# Design review: a nanobody against a Vitreimonas copper-binding protein

The starting design was a 115-residue nanobody (VHH), set against a copper-binding protein from Vitreimonas sp. mainly through CDR3 and the neighboring framework. The target sequence may represent a single domain.

Target: VPQSAEGVGVVRAIDARNNRITIAHEPIPALGWPSMVMAFQVHSADLLTGIAVGNRVNFTLVNHNGQPMVSALQAQR

Starting design: QVQLVESGGGLVQAGGSLRLSCAASGFTSGIFMMAWYRQAPGKEREWVAAIFVAGGETKYADSVKGRFTISRDNAKNTVYLQMNSLKPEDTAVYYCYVLDWSGYWGQGTQVTVSA

Computed backbone of the complex, before any changes:
Amino acid sequence: VPQSAEGVGVVRAIDARNNRITIAHEPIPALGWPSMVMAFQVHSADLLTGIAVGNRVNFTLVNHNGQPMVSALQAQR
Amino acid sequence: QVQLVESGGGLVQAGGSLRLSCAASGFTSGIFMMAWYRQAPGKEREWVAAIFVAGGETKYADSVKGRFTISRDNAKNTVYLQMNSLKPEDTAVYYCYVLDWSGYWGQGTQVTVSA
Repeated sequence: VPQSAEGVGVVRAIDARNNRITIAHEPIPALGWPSMVMAFQVHSADLLTGIAVGNRVNFTLVNHNGQPMVSALQAQR
Repeated sequence: QVQLVESGGGLVQAGGSLRLSCAASGFTSGIFMMAWYRQAPGKEREWVAAIFVAGGETKYADSVKGRFTISRDNAKNTVYLQMNSLKPEDTAVYYCYVLDWSGYWGQGTQVTVSA
């Protein structure tokens, strides 16, 4: 099982105080994930810069001690 | 070896209720989300409800809000879906899904709601 994977989705909520983002994402087959609405921790607050609810985003997930963490996040243009 | 065993499906008249159960075994620590999906004949599998283990937060698809309740027995790694006010359009095979970085699916249980 890979320890990182790429995803795409639409931002449903941002909790900047806790470095969390909620994304309605498309399937991530490499991990066996179907489409889901998931809240993720982000690696640093800088990743949330320029991101808003409703944005379609590309993101990278890493396995951080058994927990998914967003390590890269970019709004699609 | 990971196993997911669903139960509780069946035939019920519109307006009725069913309670689905999914017993998860073989997981090490680290389950962080349990969910229910459903698939009607000729349609794609769709998300219904999820419960996040840390904090107990629940989420629902709009089509089931107010009618379905997801819950979890922390001691037994068992997730439930209480389905009330059932409609014929709720007819589907319901699948348990458990996530511990990788995702795992149950075998499915048939729910049929007659008019």

Numbering is sequential along each chain rather than an antibody scheme. All structures and effects on binding here are computed predictions, plausible but never measured.

In CDR3, Trp101 lay among the target's Gln3, Leu31, Leu61, Val62, Asn63 and Pro68, while Leu99 rested on target Trp33. The binder's Tyr37, Tyr97 and Trp105 gathered around target Pro34, and its Phe32, Met33 and Phe52 met target Met38. Each design was compared with the baseline, the best design up to that point.

## 1. Y97T

Tyr97, at the base of CDR3, packed against the target's Pro34 and Met36. Threonine there underperformed in silico and was dropped. No reliable pose emerged, possibly because the short side chain could not replace a ring lying against proline.

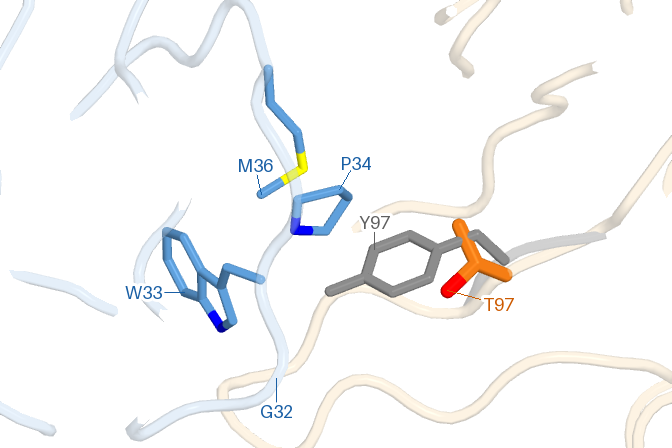
Y97T laid onto the earlier pose near target Gly32, Trp33, Pro34 and Met36, with the old side chain gray, the new one orange and target residues blue. These views use one predicted model apiece and draw its polar contacts as dashes; only those that persist from model to model count as bonds in the text.

## 2. F32W

Phe32 in CDR1 touched the target's Trp33, Met38 and Pro68. With tryptophan, the prediction was essentially unchanged, and the baseline stood. The larger ring also reached target Phe40 and Gln67, so there seemed to be room for it but no reward.

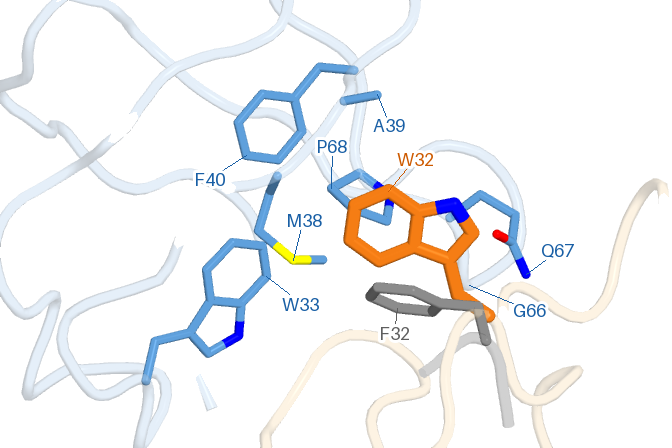
F32W with target Trp33, Met38, Phe40, Gln67 and Pro68.

## 3. S102R

Ser102 in CDR3 only grazed the target's Val1, Leu31 and Trp33. Arginine was favored by the calculation, and this design became the baseline. Arg102 packed against Val1, although the binder's Tyr37 lost its hydrogen bond to the backbone of target Ser35. The gain may have come from a long side chain reaching a surface that serine could hardly touch.

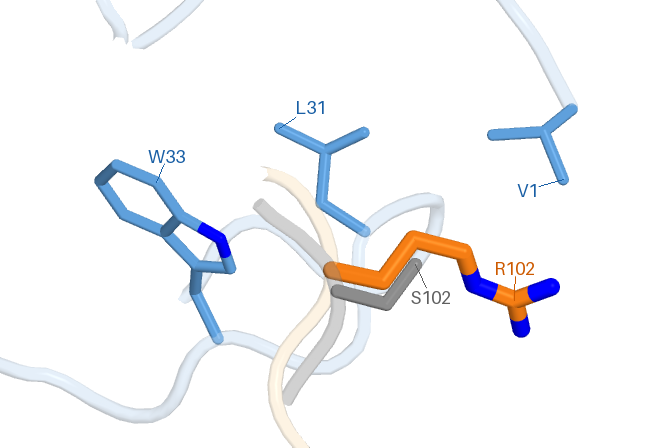
S102R with target Val1, Leu31 and Trp33.

## 4. L99F and D100F

In CDR3, Leu99 packed on target Trp33, and Asp100 brushed target Gly66. Replacing both with phenylalanine was predicted to make binding far worse, and neither was kept. The complex could not be placed with confidence. Two adjacent rings may have crowded the loop, but their effects could not be separated.

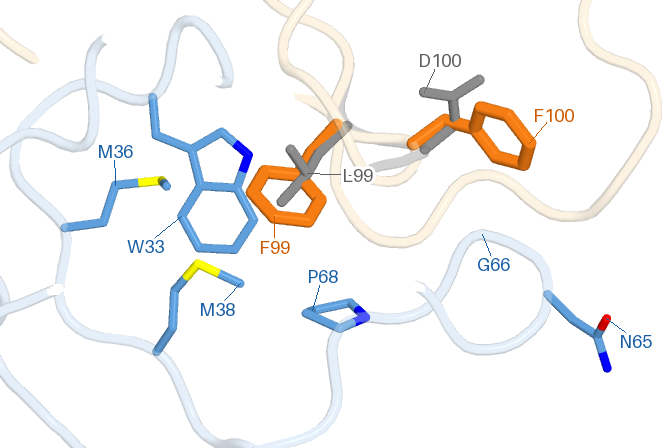
L99F and D100F with target Trp33, Met36, Met38, Asn65, Gly66 and Pro68.

## 5. F32W with Arg102 present

In the current baseline, Phe32 contacted the target's Met38, Gln67 and Pro68. Tryptophan performed about equally in silico and was not adopted. It traded the Gln67 contact for one with target Trp33, again suggesting that either aromatic ring suited this patch.

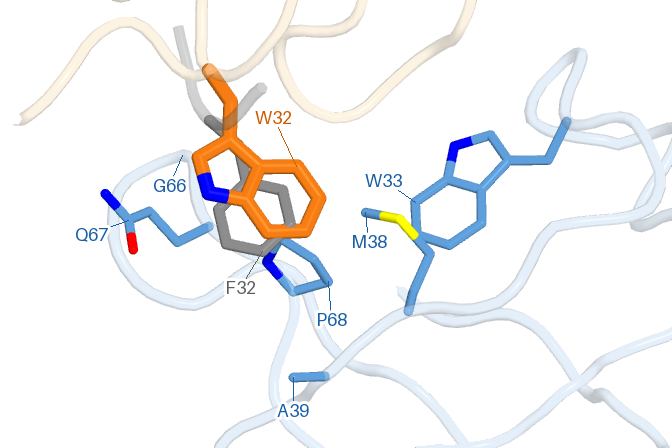
F32W with target Trp33, Met38, Gln67 and Pro68.

## 6. G103A

Gly103 in CDR3 made a backbone-to-backbone hydrogen bond with Leu31, in a helical stretch of the target. Alanine was expected to hurt, so glycine stayed. That bond survived, but the binder's Tyr97 lost a hydrogen bond to the backbone of target Gly32, and its Trp105 left target Pro34. Even a methyl group apparently disturbed the neighboring fit.

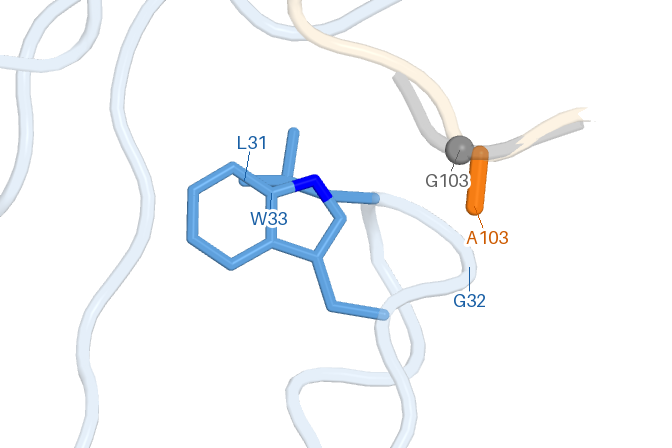
G103A with target Leu31, Gly32 and Trp33.

## 7. L99W and G103S

These mutations replaced the leucine against target Trp33 and the glycine bonded to target Leu31. The calculation disfavored the pair, leaving the baseline in place.

The pose shifted. Trp99 touched the target's Leu31, Trp33 and Pro68, and Ser103 hydrogen-bonded to the Leu31 backbone. The binder's Phe32, Tyr37 and Trp47 gained contacts, but Tyr97 lost its hold on target Gly32 and Pro34, and Trp101 lost its bond to target Pro2. The new contacts seemingly failed to compensate, though neither mutation could be blamed alone.

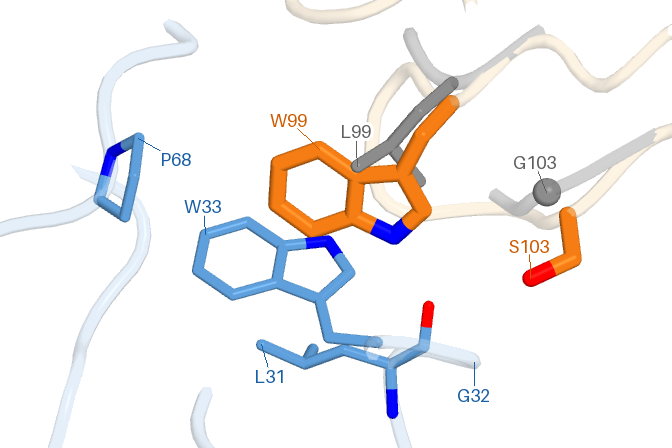
L99W and G103S, with the old binder laid onto the new pose, near target Leu31, Gly32, Trp33 and Pro68.

## 8. W101L

Trp101 packed among the target's Gln3, Ser4, Leu31, Leu61, Val62, Asn63 and Pro68. It also hydrogen-bonded to the backbone of target Pro2 and, through its own backbone, to target Trp33. The leucine design was predicted to bind far worse and was discarded. It had no dependable pose, suggesting that this pocket needed a broad, flat ring as well as hydrophobicity.

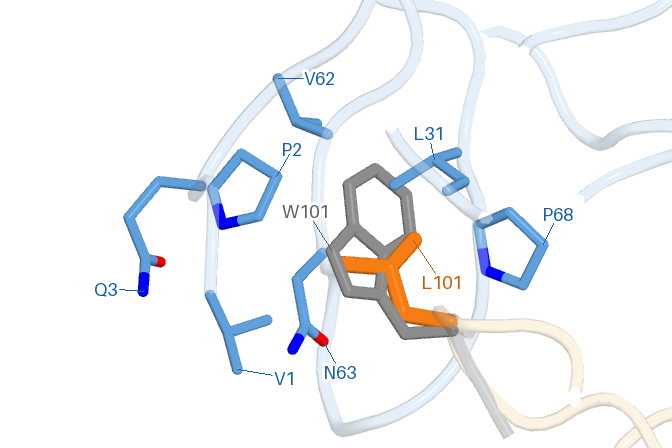
W101L with target Val1, Pro2, Gln3, Leu31, Val62, Asn63 and Pro68.

## 9. G103Y

Tyrosine replaced the glycine whose backbone bonded to target Leu31. It underperformed badly in silico and was not retained. No convincing pose was found, as might be expected where even alanine seemed to intrude.

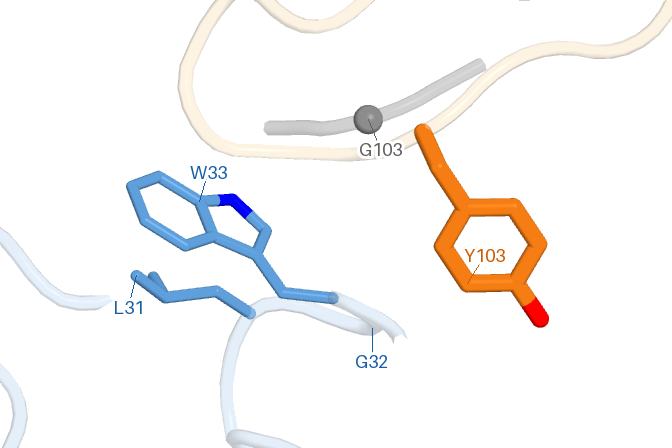
G103Y with target Leu31, Gly32 and Trp33.

## 10. G30S and W101F

Gly30 in CDR1 skimmed the target's Gly66 and Gln67, while Trp101 occupied the pocket by target Leu31 and Pro68. Together, these mutations were predicted to improve binding, and both entered the baseline.

Ser30 hydrogen-bonded to target Asn65. Phe101 gave up the bond to Pro2 but kept the pocket contacts and the bond to Trp33, and added packing and a backbone-to-backbone hydrogen bond with target Gly66. The smaller ring may have let CDR3 settle closer to that loop, but the credit belonged to the pair.

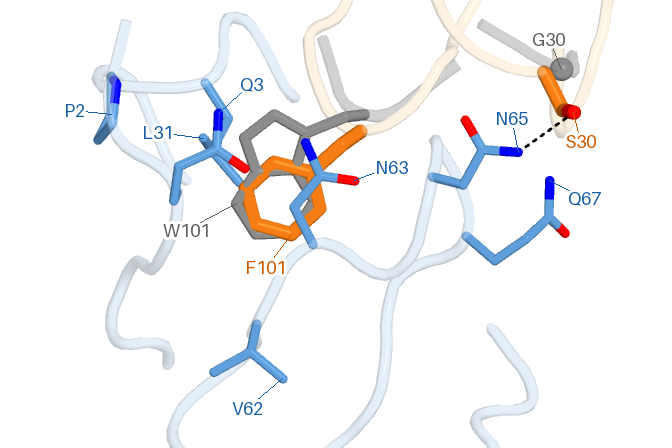
W101F and G30S with target Pro2, Gln3, Leu31, Val62, Asn63, Asn65 and Gln67.

## 11. G103H

Gly103, the backbone partner of target Leu31, became histidine. The calculation strongly disfavored this, and the baseline held. As with tyrosine, no trustworthy pose resulted, pointing to limited space or a backbone shape best suited to glycine.

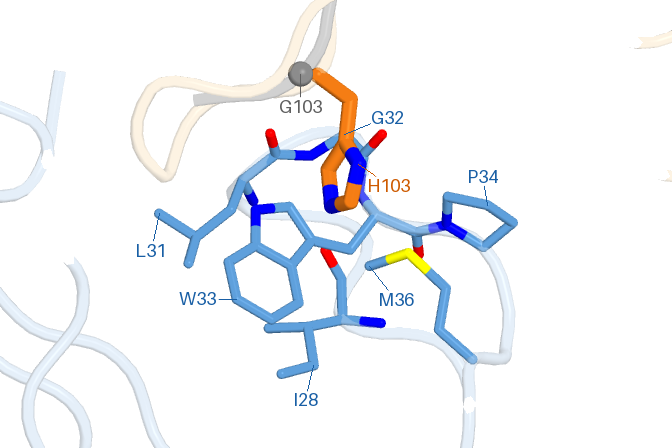
G103H laid onto the earlier pose near target Ile28, Leu31, Gly32, Trp33, Pro34 and Met36.

## 12. L99D

Leu99 offered a nonpolar surface to target Trp33. Aspartate was expected to hurt greatly and was set aside. It still packed on Trp33 and even hydrogen-bonded to it, but the binder's Tyr97 lost its bond to target Gly32, and Phe101 lost both its bond and its packing with target Gly66. Burying a charge there probably cost more than one hydrogen bond could repay.

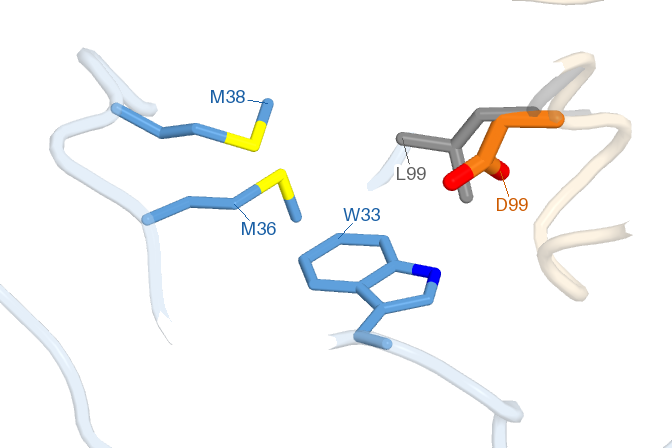
L99D with target Trp33, Met36 and Met38.

## 13. S29H and F101T

Ser29 in CDR1 lightly touched the target's Asn65 and Gly66, and Phe101 filled the pocket beside target Leu31. The double mutant fell far behind in silico, so neither change carried forward. Its pose was unresolved. Given the result with leucine at 101, losing the ring was the likelier cause, though His29 was not tested alone.

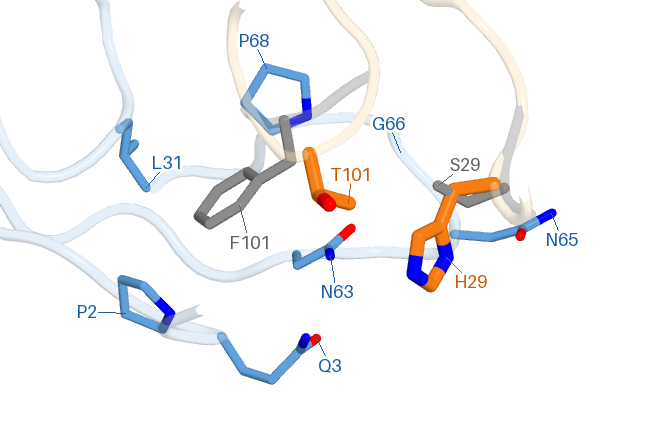
F101T and S29H laid onto the earlier pose near target Pro2, Gln3, Leu31, Asn63, Asn65, Gly66 and Pro68.

## 14. L99P

Proline took the place of the leucine resting on target Trp33. Predicted binding was far worse, and leucine remained. No credible pose formed. Proline restricts the backbone and lacks an amide hydrogen, so it may have distorted CDR3 as well as removing leucine's packing.

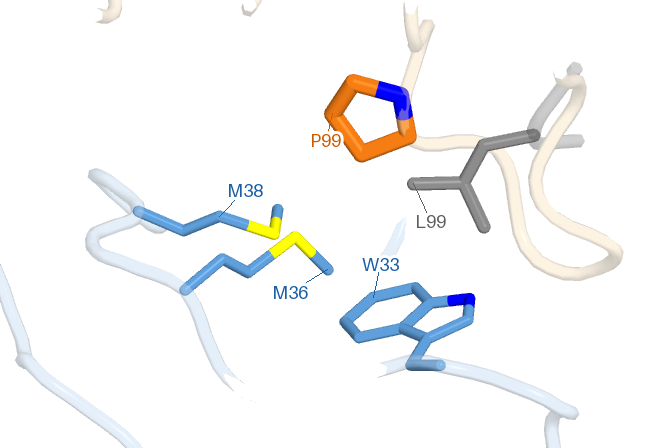
L99P with target Trp33, Met36 and Met38.

## 15. D100S and G103H

Asp100 made glancing contact with the target's Asn63 and Gly66, and Gly103 bonded to target Leu31. This combination was heavily disfavored by the calculation and was not kept. It gave no reliable pose, but neither had G103H alone, so it revealed little about Ser100.

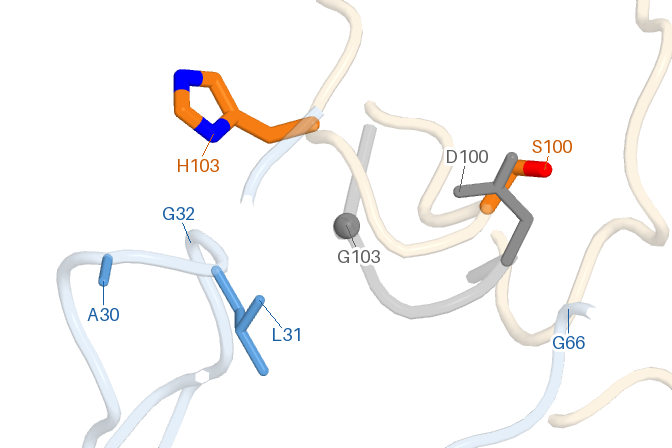
G103H and D100S with target Ala30, Leu31, Gly32 and Gly66.

## 16. S30H

Ser30 hydrogen-bonded to target Asn65. Histidine was expected neither to help nor to hurt appreciably, and serine stayed. His30 packed against Asn65 instead, suggesting that this particular hydrogen bond was replaceable.

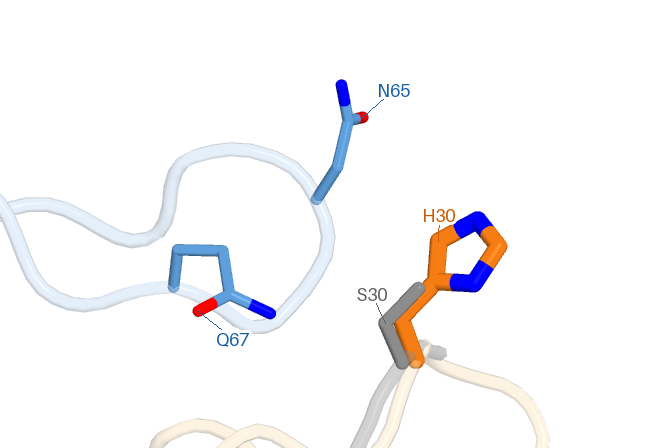
S30H with target Asn65 and Gln67.

## 17. D100S

Asp100, in slight contact with the target's Asn63 and Gly66, became serine with no accompanying mutation. This design outperformed the baseline in silico and replaced it. Ser100 merely brushed Gly66, so the contacts did not explain the gain. Removing an unpartnered charge near the interface may have helped.

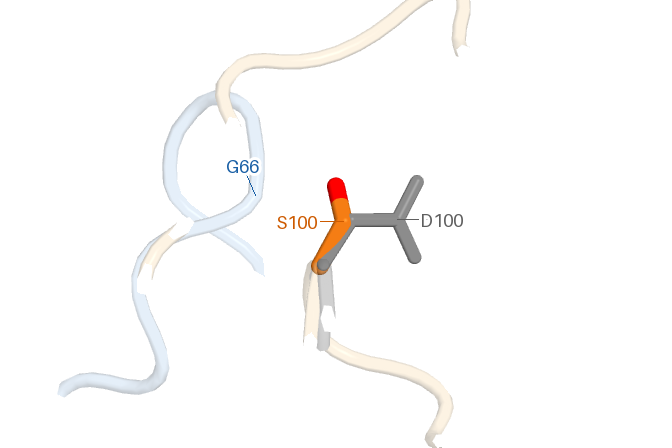
D100S with target Gly66.

## The resulting design

The best design overall was design 17, carrying G30S, D100S, W101F and S102R. It was predicted to bind far better than the start, although its modelled interface was only moderately confident.

Final design: QVQLVESGGGLVQAGGSLRLSCAASGFTSSIFMMAWYRQAPGKEREWVAAIFVAGGETKYADSVKGRFTISRDNAKNTVYLQMNSLKPEDTAVYYCYVLSFRGYWGQGTQVTVSA

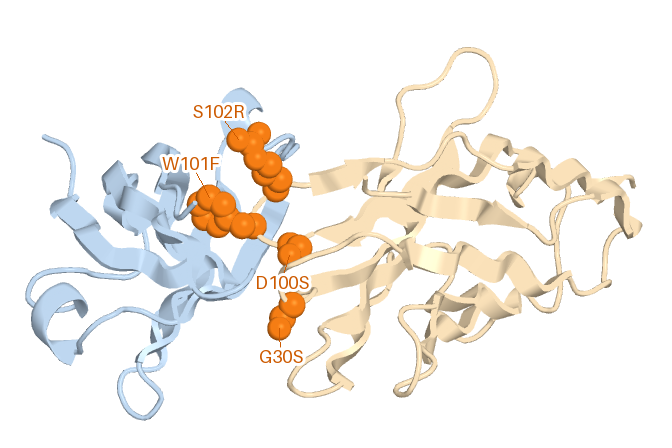
The whole final complex, with the target pale blue, the binder pale orange and the side chains that differ from the start as orange spheres.

## What the predictions favored

CDR3 carried the modelled interface. The predictions favored an aromatic ring at binder position 101, in the pocket lined by target Leu31, Leu61, Val62 and Pro68. They also favored Leu99 against target Trp33, Tyr97 against target Pro34, and Gly103 against the backbone of target Leu31. A small, neutral serine suited position 100, and arginine suited 102, though its partner Val1 might sit differently in a longer target chain.

CDR1 appeared more tolerant, accepting phenylalanine or tryptophan at 32 near target Met38, and serine or histidine at 30 near target Asn65. The binder's Met33 and Phe52 on target Met38, and Tyr37 and Trp105 on target Pro34, completed the interface but were never varied.

The calculation argued against losing the ring at 97 or 101, putting aspartate or proline at 99, or adding a side chain at 103. Larger rings at 99 also fared poorly, though only tested alongside other mutations. Extra contacts counted for little when the predicted fit of CDR3 was disturbed.